The starting design is a nanobody (VHH) of 119 residues, and it has no settled way of sitting on its target: the model cannot place it with confidence. That target is a bacterial addiction module antidote protein of the HigA family.

Target sequence: MKNPPHPGEVIRTLCLEPLGLTVTDAARGLGVAEEILAGLIDGHDRISPEMAIRLSKGFGGSAESWLRQQMQYDLAQIADQADEIDVKRLGSA

Starting binder sequence: EVQLVESGGGLVKPGGSLRLSCAASGFISSKAHMFWFRQAPGKEREFVSAIYGGGEIRYADSVKGRFTISRDNAKNSLYLQMNSLRAEDTAVYYCVTLQDGNFLLLVYWGQGTLVTVSS

Here is the predicted structure of the unmutated complex.
Amino acid sequence: MKNPPHPGEVIRTLCLEPLGLTVTDAARGLGVAEEILAGLIDGHDRISPEMAIRLSKGFGGSAESWLRQQMQYDLAQIADQADEIDVKRLGSA
Amino acid sequence: EVQLVESGGGLVKPGGSLRLSCAASGFISSKAHMFWFRQAPGKEREFVSAIYGGGEIRYADSVKGRFTISRDNAKNSLYLQMNSLRAEDTAVYYCVTLQDGNFLLLVYWGQGTLVTVSS
Repeated sequence: MKNPPHPGEVIRTLCLEPLGLTVTDAARGLGVAEEILAGLIDGHDRISPEMAIRLSKGFGGSAESWLRQQMQYDLAQIADQADEIDVKRLGSA
Repeated sequence: EVQLVESGGGLVKPGGSLRLSCAASGFISSKAHMFWFRQAPGKEREFVSAIYGGGEIRYADSVKGRFTISRDNAKNSLYLQMNSLRAEDTAVYYCVTLQDGNFLLLVYWGQGTLVTVSS
């Protein structure tokens, strides 16, 4: 996927807004501090394995899908630089 | 890959009706969540309606009672019946899908269809 959205964008736009939940309400429902959820939604923080489980229980999907969304986003952020990362071949094919 | 194409927009007078359609090319799970969002000129995009994979339906307060969302899984399509249209309903309407595609959250947005409600 080219330019995957940060998981926080999916949470805000497709989970919270349609359900009419504030960040405060969602954090309470997920059992996390409001600032932790806000940091994730703003795109500053990453989904932990525990948060992935909480998101899957609260909004559906699997914990694996939430973690992979984070992974895809992280790789996309560095994709422009991939060819310039200089690593000599160290072994096998 | 899924492409979403909206149709059915147009010019209508206040109090009128329109029916929007969204056709998907490619696979959409019957468990996918499907949404209508809209964006009026100069405003942020806002939620209009959702139909979830389990069949639950939600509406924004501003459209409740006037708009009806439905989907036809056999035709791979989402619909929005809009009645009692008002000037403030003028916007580009977007079809959106969210599904779990084997280890990925798959989010697709359509190109939008313009609805203009004007005297």

Every structure and binding outcome here is a computed estimate, and none has been measured. Residues are numbered sequentially along each chain, without an antibody numbering scheme. Mutations are always in the binder, and each step is made on the running best and compared with it.

Step 1 is R58W, which is predicted to be harmful for binding to the target. The mutation replaces a flexible, positively charged side chain in CDR2 with a bulky aromatic one. Neither version can be placed reliably on the target, so there are no contacts to explain the loss. The starting design remains the running best.

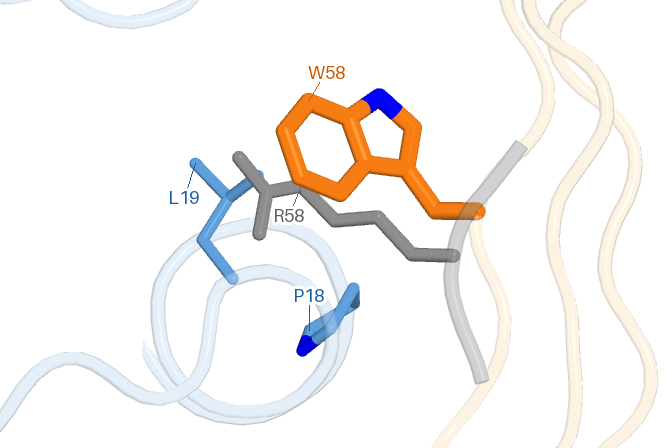
R58W is shown with the old side chain in gray, the new one in orange, and target residues P18 and L19 in blue. These views use one predicted model apiece and draw its polar contacts as dashes; the text counts only contacts that most of the models share.

Step 2 is F35V + Y52V, and in a word, the prediction is worse. Two aromatic rings, one in CDR1 and one in CDR2, give way to small branched side chains. That leaves less surface to bury, which may matter, but the pose is still uncertain and the two effects cannot be separated. Neither mutation is kept.

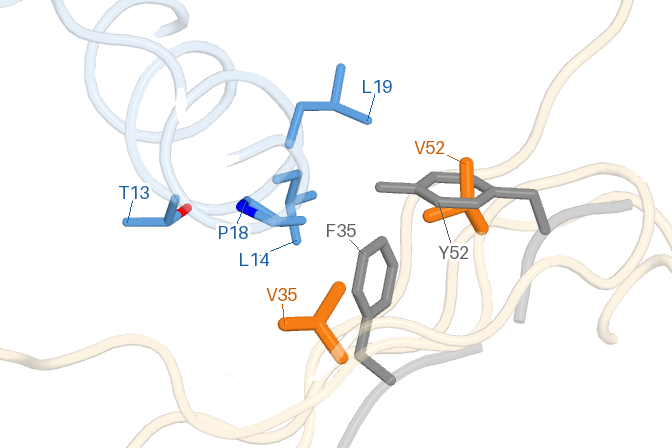
F35V + Y52V is shown with target residues T13, L14, P18 and L19.

Step 3 is F103W, and the direction of predicted binding is downward. This CDR3 position stays aromatic but grows from one ring to two. With no trustworthy pose before or after, the structures offer no reason for the result, and F103 stays.

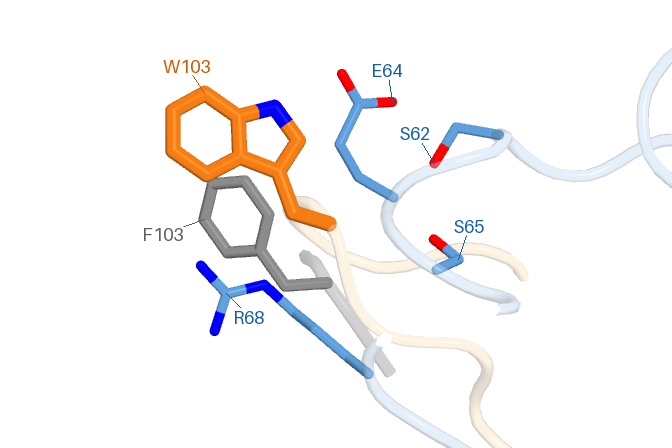
F103W is shown with target residues S62, E64, S65 and R68.

Step 4 is Y52F, which, per the model, probably boosts affinity for the target. The binder now takes up a definite pose, with F52 of CDR2 resting against target P18 and L19. Tyrosine and phenylalanine differ only by a hydroxyl group. Proline and leucine side chains offer that group no hydrogen-bond partner, so a reasonable inference is that the plain ring is easier to bury there. Y52F is carried forward.

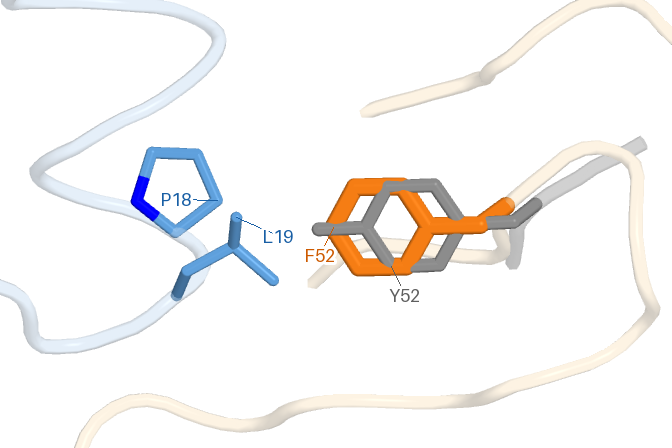
Y52F is shown with target residues P18 and L19.

Step 5 gives the H33W + F52K variant, predicted to be a far weaker binder than the running best. Beforehand, H33 in CDR1 makes no consistent contact with the target, while F52 lies on target P18 and L19. Afterward, the binder can no longer be placed reliably. Putting a charged lysine on that nonpolar patch is a plausible cause, although the large tryptophan at 33 could also be responsible. Both mutations are dropped.

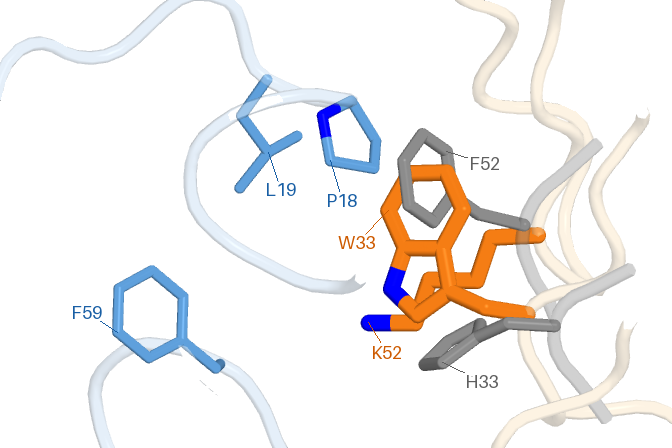
H33W + F52K is shown with target residues P18, L19 and F59.

Step 6 is F35W, which is predicted to be very harmful for binding. In the running best, F35 of CDR1 sits against target L14 and P18, and with tryptophan there the whole pose becomes uncertain. Both side chains are aromatic, so size or shape is the likely problem: a space that suits phenylalanine may not admit a second ring. F35 is retained.

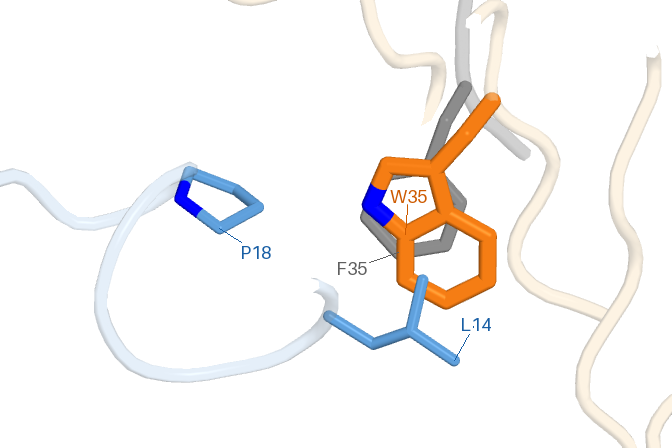
F35W is shown with target residues L14 and P18.

Step 7 is D100E, and the one-word prediction is better. D100 in CDR3 touches target G61 and hydrogen-bonds to target S65 and the backbone of S62. E100 keeps those bonds, adds one to the S62 side chain, and lies against both serines. The charge is the same, so the extra methylene probably helps by giving the carboxylate more reach. A salt bridge between binder R45 and target E9 is lost, yet the balance is favorable and D100E is carried forward.

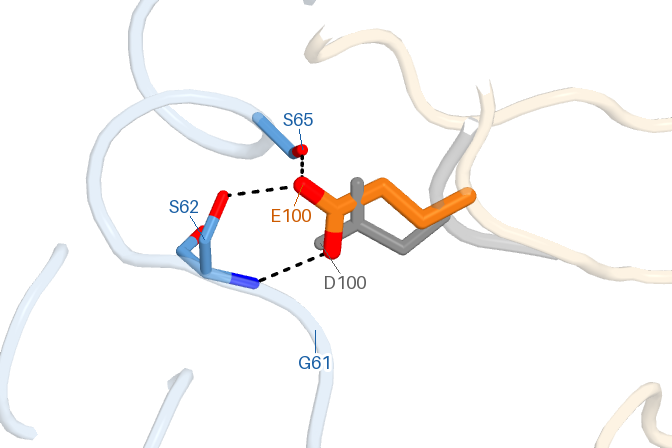
D100E is shown with target residues G61, S62 and S65.

Step 8 is G101L, and predicted binding moves upward. Neither glycine nor leucine at this CDR3 position holds a lasting contact with the target, so contacts do not explain the gain. Glycine allows unusual backbone freedom, and replacing it might steady the loop, but that is conjecture. G101L joins the running best.

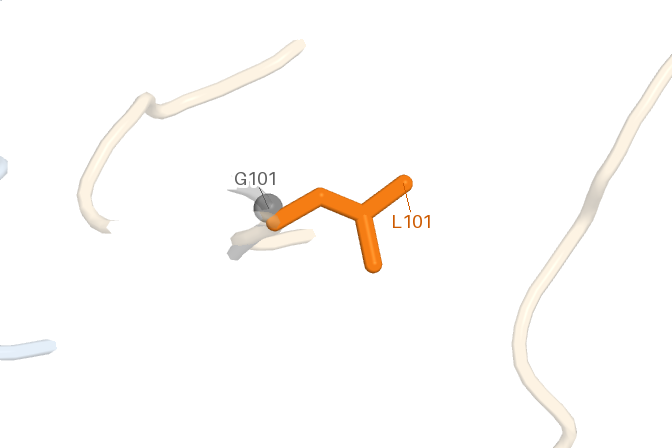
G101L is shown, with no target residue near enough to be drawn.

Step 9 is L98V, which the model suggests probably lowers affinity. Both side chains at this CDR3 position contact target L14, but valine is shorter by a carbon and may fill the space less well. Elsewhere, the backbone hydrogen bond from binder framework residue F47 to target E17 disappears, hinting at a shift in how the binder sits. L98 stays.

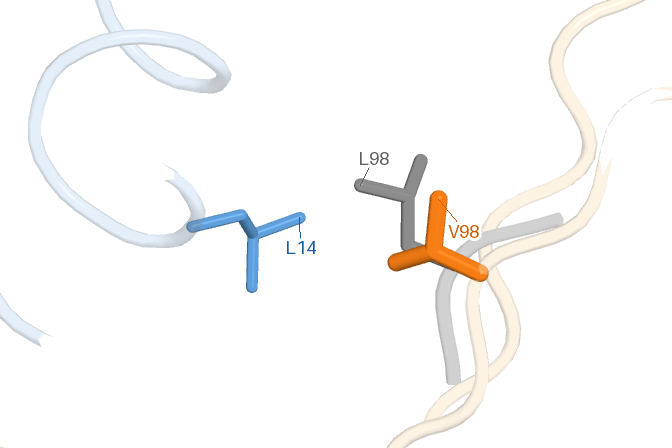
L98V is shown with target residue L14.

Step 10 gives the F103G variant, whose predicted binding is about the same as that of the running best. F103 lies across target S62, E64 and R68, whereas glycine only grazes E64, S65 and R68. Meanwhile, binder N102 gains a backbone hydrogen bond to target R68. Either the ring contributes little or the new bond makes up for it. The mutation is not adopted.

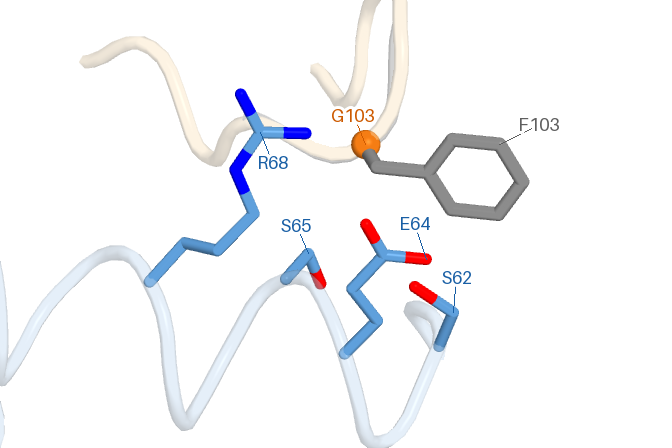
F103G is shown with target residues S62, E64, S65 and R68.

Step 11 is F103N, which is expected to be inconsequential for binding. Asparagine hydrogen-bonds to target S62 and E64 while staying against E64 and R68, and the backbone bond from binder N102 to target R68 appears again. A polar side chain looks well matched to this polar surface, but its new bonds replace bonds to water, which may be why there is no net gain. The running best keeps F103.

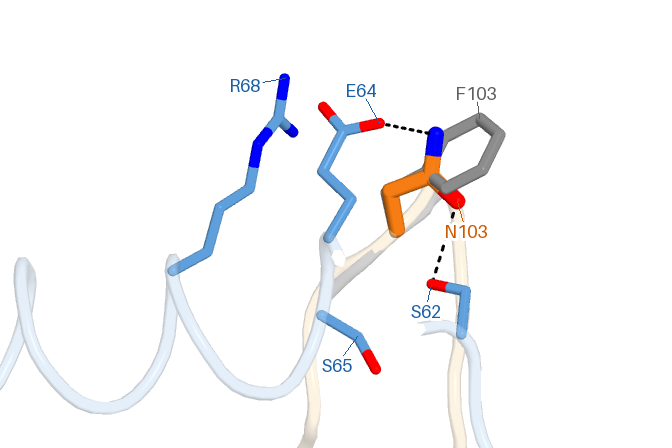
F103N is shown with target residues S62, E64, S65 and R68.

Step 12 is F52W + L104Y, and summed up in a word, the prediction is better. W52 covers the same target residues as F52, P18 and L19. Nearby, binder R58 moves its hydrogen bond from the backbone of target L19 to that of P18, and now leans on P18 too. In CDR3, L104 simply rested against target R68, whereas Y104 hydrogen-bonds to it and contacts both R68 and Q72.

A flat ring suits the planar ends of arginine and glutamine, and a larger ring at 52 could cover more nonpolar surface. Either might help, and this step cannot divide the credit. Both mutations are carried forward.

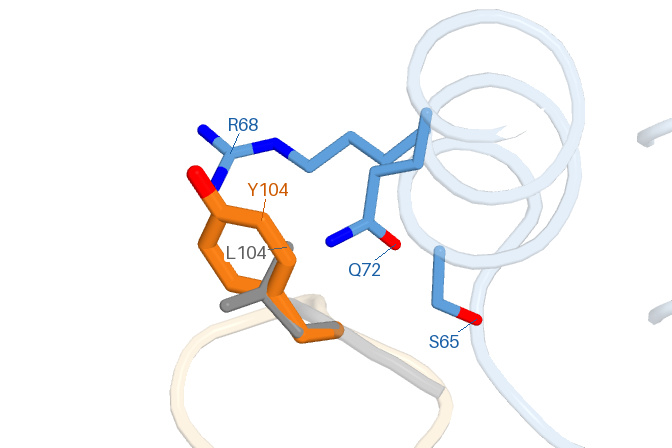
L104Y is shown with target residues S65, R68 and Q72.

Step 13 is L105Y, and the computed direction for binding is downward. L105 in CDR3 nestles against target S65 and W66. Tyrosine keeps those contacts, reaches target G61, and hydrogen-bonds to the backbone of G60 and G61, while binder F103 gains a backbone bond to target S65. These added contacts do not explain a loss. The larger, more polar side chain may be costly to fit or bury, a reminder that more contacts need not make a better design. L105 stays.

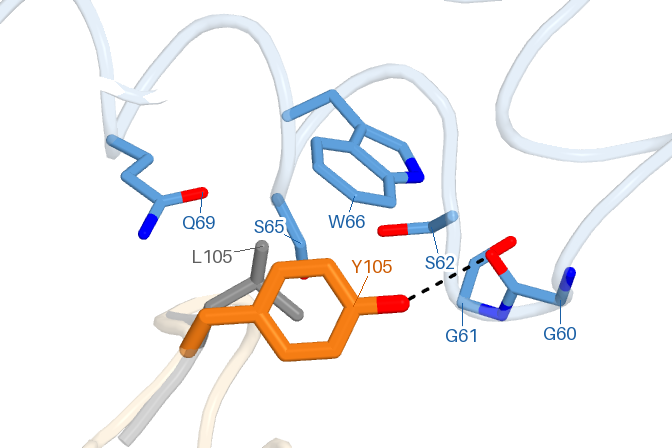
L105Y is shown with target residues G60, G61, S62, S65, W66 and Q69.

Step 14 is Y104F, which, according to the model, probably does not alter affinity. Removing the hydroxyl removes the hydrogen bond to target R68, but the ring still lies against R68 and Q72. This suggests that whatever position 104 contributes depends little on that bond. Y104 remains in the running best.

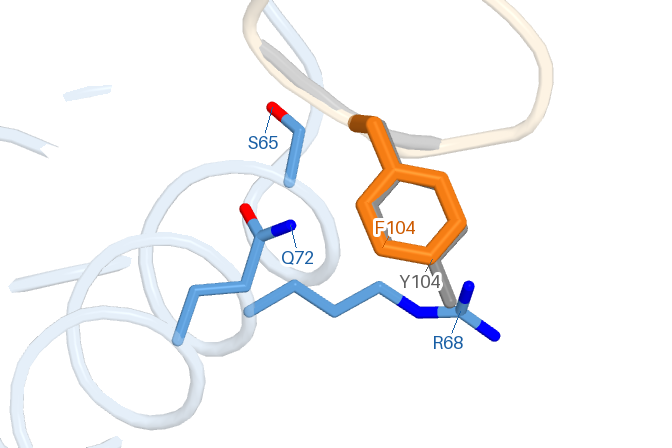
Y104F is shown with target residues S65, R68 and Q72.

Step 15 repeats F103G, now alongside W52 and Y104, and the variant is essentially no different from the running best in predicted binding. The ring's contacts with target S62, E64 and R68 give way to a backbone hydrogen bond from G103 to R68. The side chain thus appears dispensable in both backgrounds, though removing it brings no advantage, and F103 is kept.

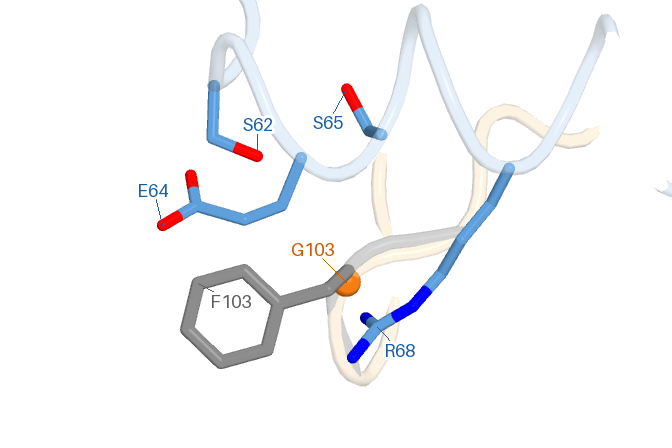
F103G is shown with target residues S62, E64, S65 and R68.

Step 16 is F103K, and for binding to the target it is predicted to be inconsequential. Lysine stays against target E64 and R68 but loses the contact with S62. One might expect a salt bridge with E64, yet none appears, and the positive charge of nearby R68 may offset any attraction. The running best is unchanged.

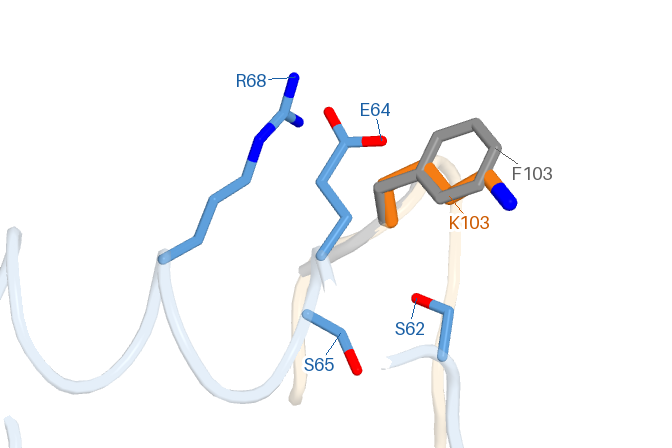
F103K is shown with target residues S62, E64, S65 and R68.

Step 17 is L98I, and the word for its predicted effect is neutral. Isoleucine contacts target L14 just as leucine does. The comparison with valine is useful: isoleucine branches at the same carbon as valine but has the size of leucine, so the earlier loss probably reflects missing bulk more than branching. L98 is retained.

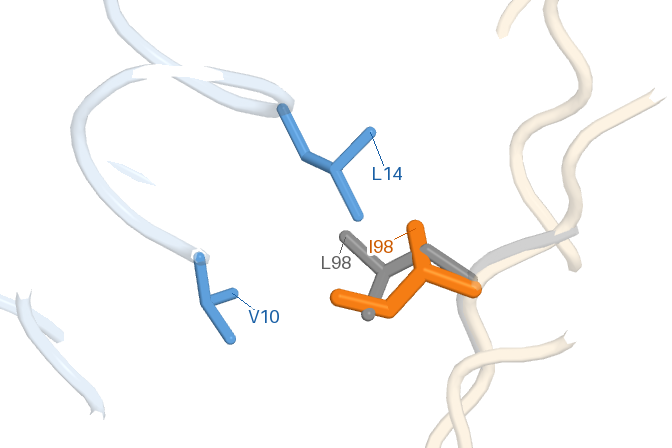
L98I is shown with target residues V10 and L14.

Step 18 is E100H, and modelled binding heads downward. Glutamate hydrogen-bonds to target S65 and to both the backbone and side chain of S62. Histidine keeps only the bond to S65 and settles against target G60, G61 and W66. Elsewhere, binder F103 gains a backbone bond to target R68 and binder L105 reaches target V10, but these apparently do not make up for losing the carboxylate's hold on S62. E100 stays.

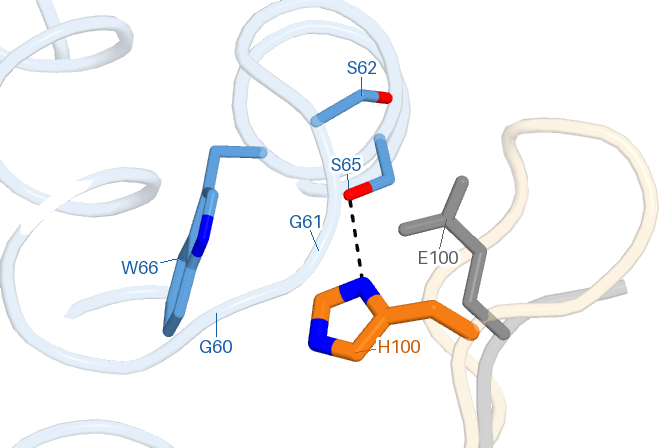
E100H is shown with target residues G60, G61, S62, S65 and W66.

Step 19 is W52F + N102D, which, per the model, probably leaves affinity about where it is. F52 contacts target P18 and L19 as tryptophan does, while binder R58 lets go of P18 and returns its hydrogen bond to the backbone of L19. In CDR3, D102 only brushes target R68, where N102 made a backbone hydrogen bond, and binder L105 picks up a contact with target Q69. Either ring seems workable at 52, although opposing effects of the two mutations could be cancelling. Neither is adopted.

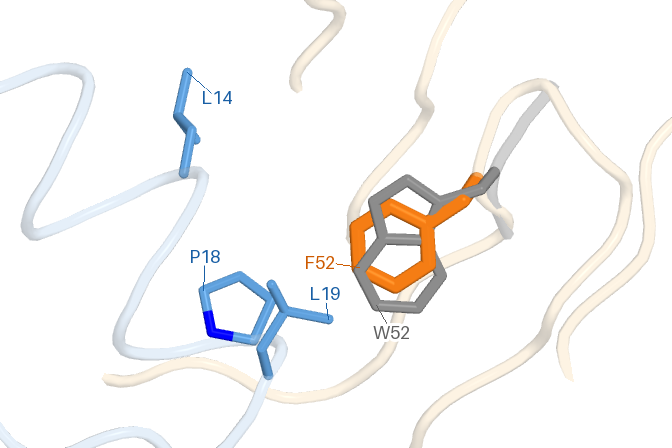
W52F is shown with target residues L14, P18 and L19.

The overall best is the design from step 12, which differs from the start by Y52W + D100E + G101L + L104Y. It is predicted to bind far better than the starting design, and its interface is modelled with confidence.

Final binder sequence: EVQLVESGGGLVKPGGSLRLSCAASGFISSKAHMFWFRQAPGKEREFVSAIWGGGEIRYADSVKGRFTISRDNAKNSLYLQMNSLRAEDTAVYYCVTLQELNFYLLVYWGQGTLVTVSS

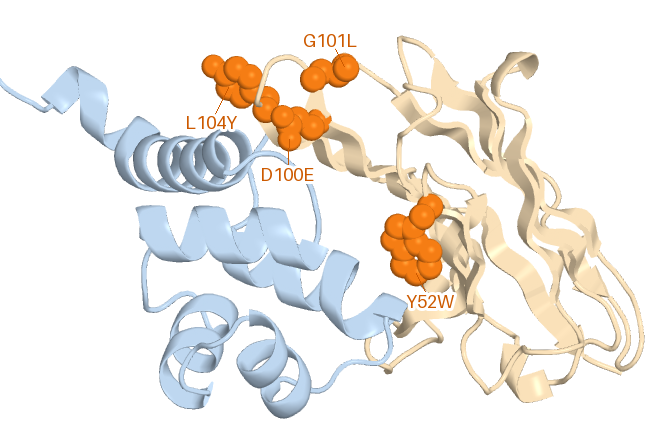
The whole final complex is shown with the target in pale blue, the binder in pale orange, and the side chains that differ from the start as orange spheres.

The predictions favor a binder that serves two chemically different parts of this target. The first is the largely nonpolar helical stretch of target T13, L14, E17, P18 and L19. Binder F35, F37, V96, L98 and V107 gather around target L14, with F37 and W109 against T13. Binder F35, F47, W52 and R58 cover target P18, and F47 also makes a backbone hydrogen bond to E17. Of these, F37, F47, V96, V107 and W109 are never varied, so their roles rest on the modelled structure alone.

On this patch the predictions favor hydrophobic side chains of well-matched size: phenylalanine at 35, phenylalanine or tryptophan at 52, and leucine or isoleucine at 98, with arginine at 58 to bond to the target backbone. They disfavor tryptophan at 35 or 58, tyrosine at 52 and valine at 98. The pairs F35V + Y52V and H33W + F52K also fare poorly, without any one mutation being isolated as the cause.

The second, more polar part runs from target G61 to Q72 and is met by CDR3. Here the predictions favor glutamate at 100, over aspartate or histidine, to hydrogen-bond with target S62 and S65, and leucine over tyrosine at 105 against S65 and W66. Tyrosine and phenylalanine serve about equally at 104 against target R68 and Q72. Leucine is preferred to glycine at 101 despite having no steady contact. Position 103 touches the target yet accepts phenylalanine, glycine, asparagine or lysine, with only tryptophan faring worse, and that in the starting design, whose pose is uncertain.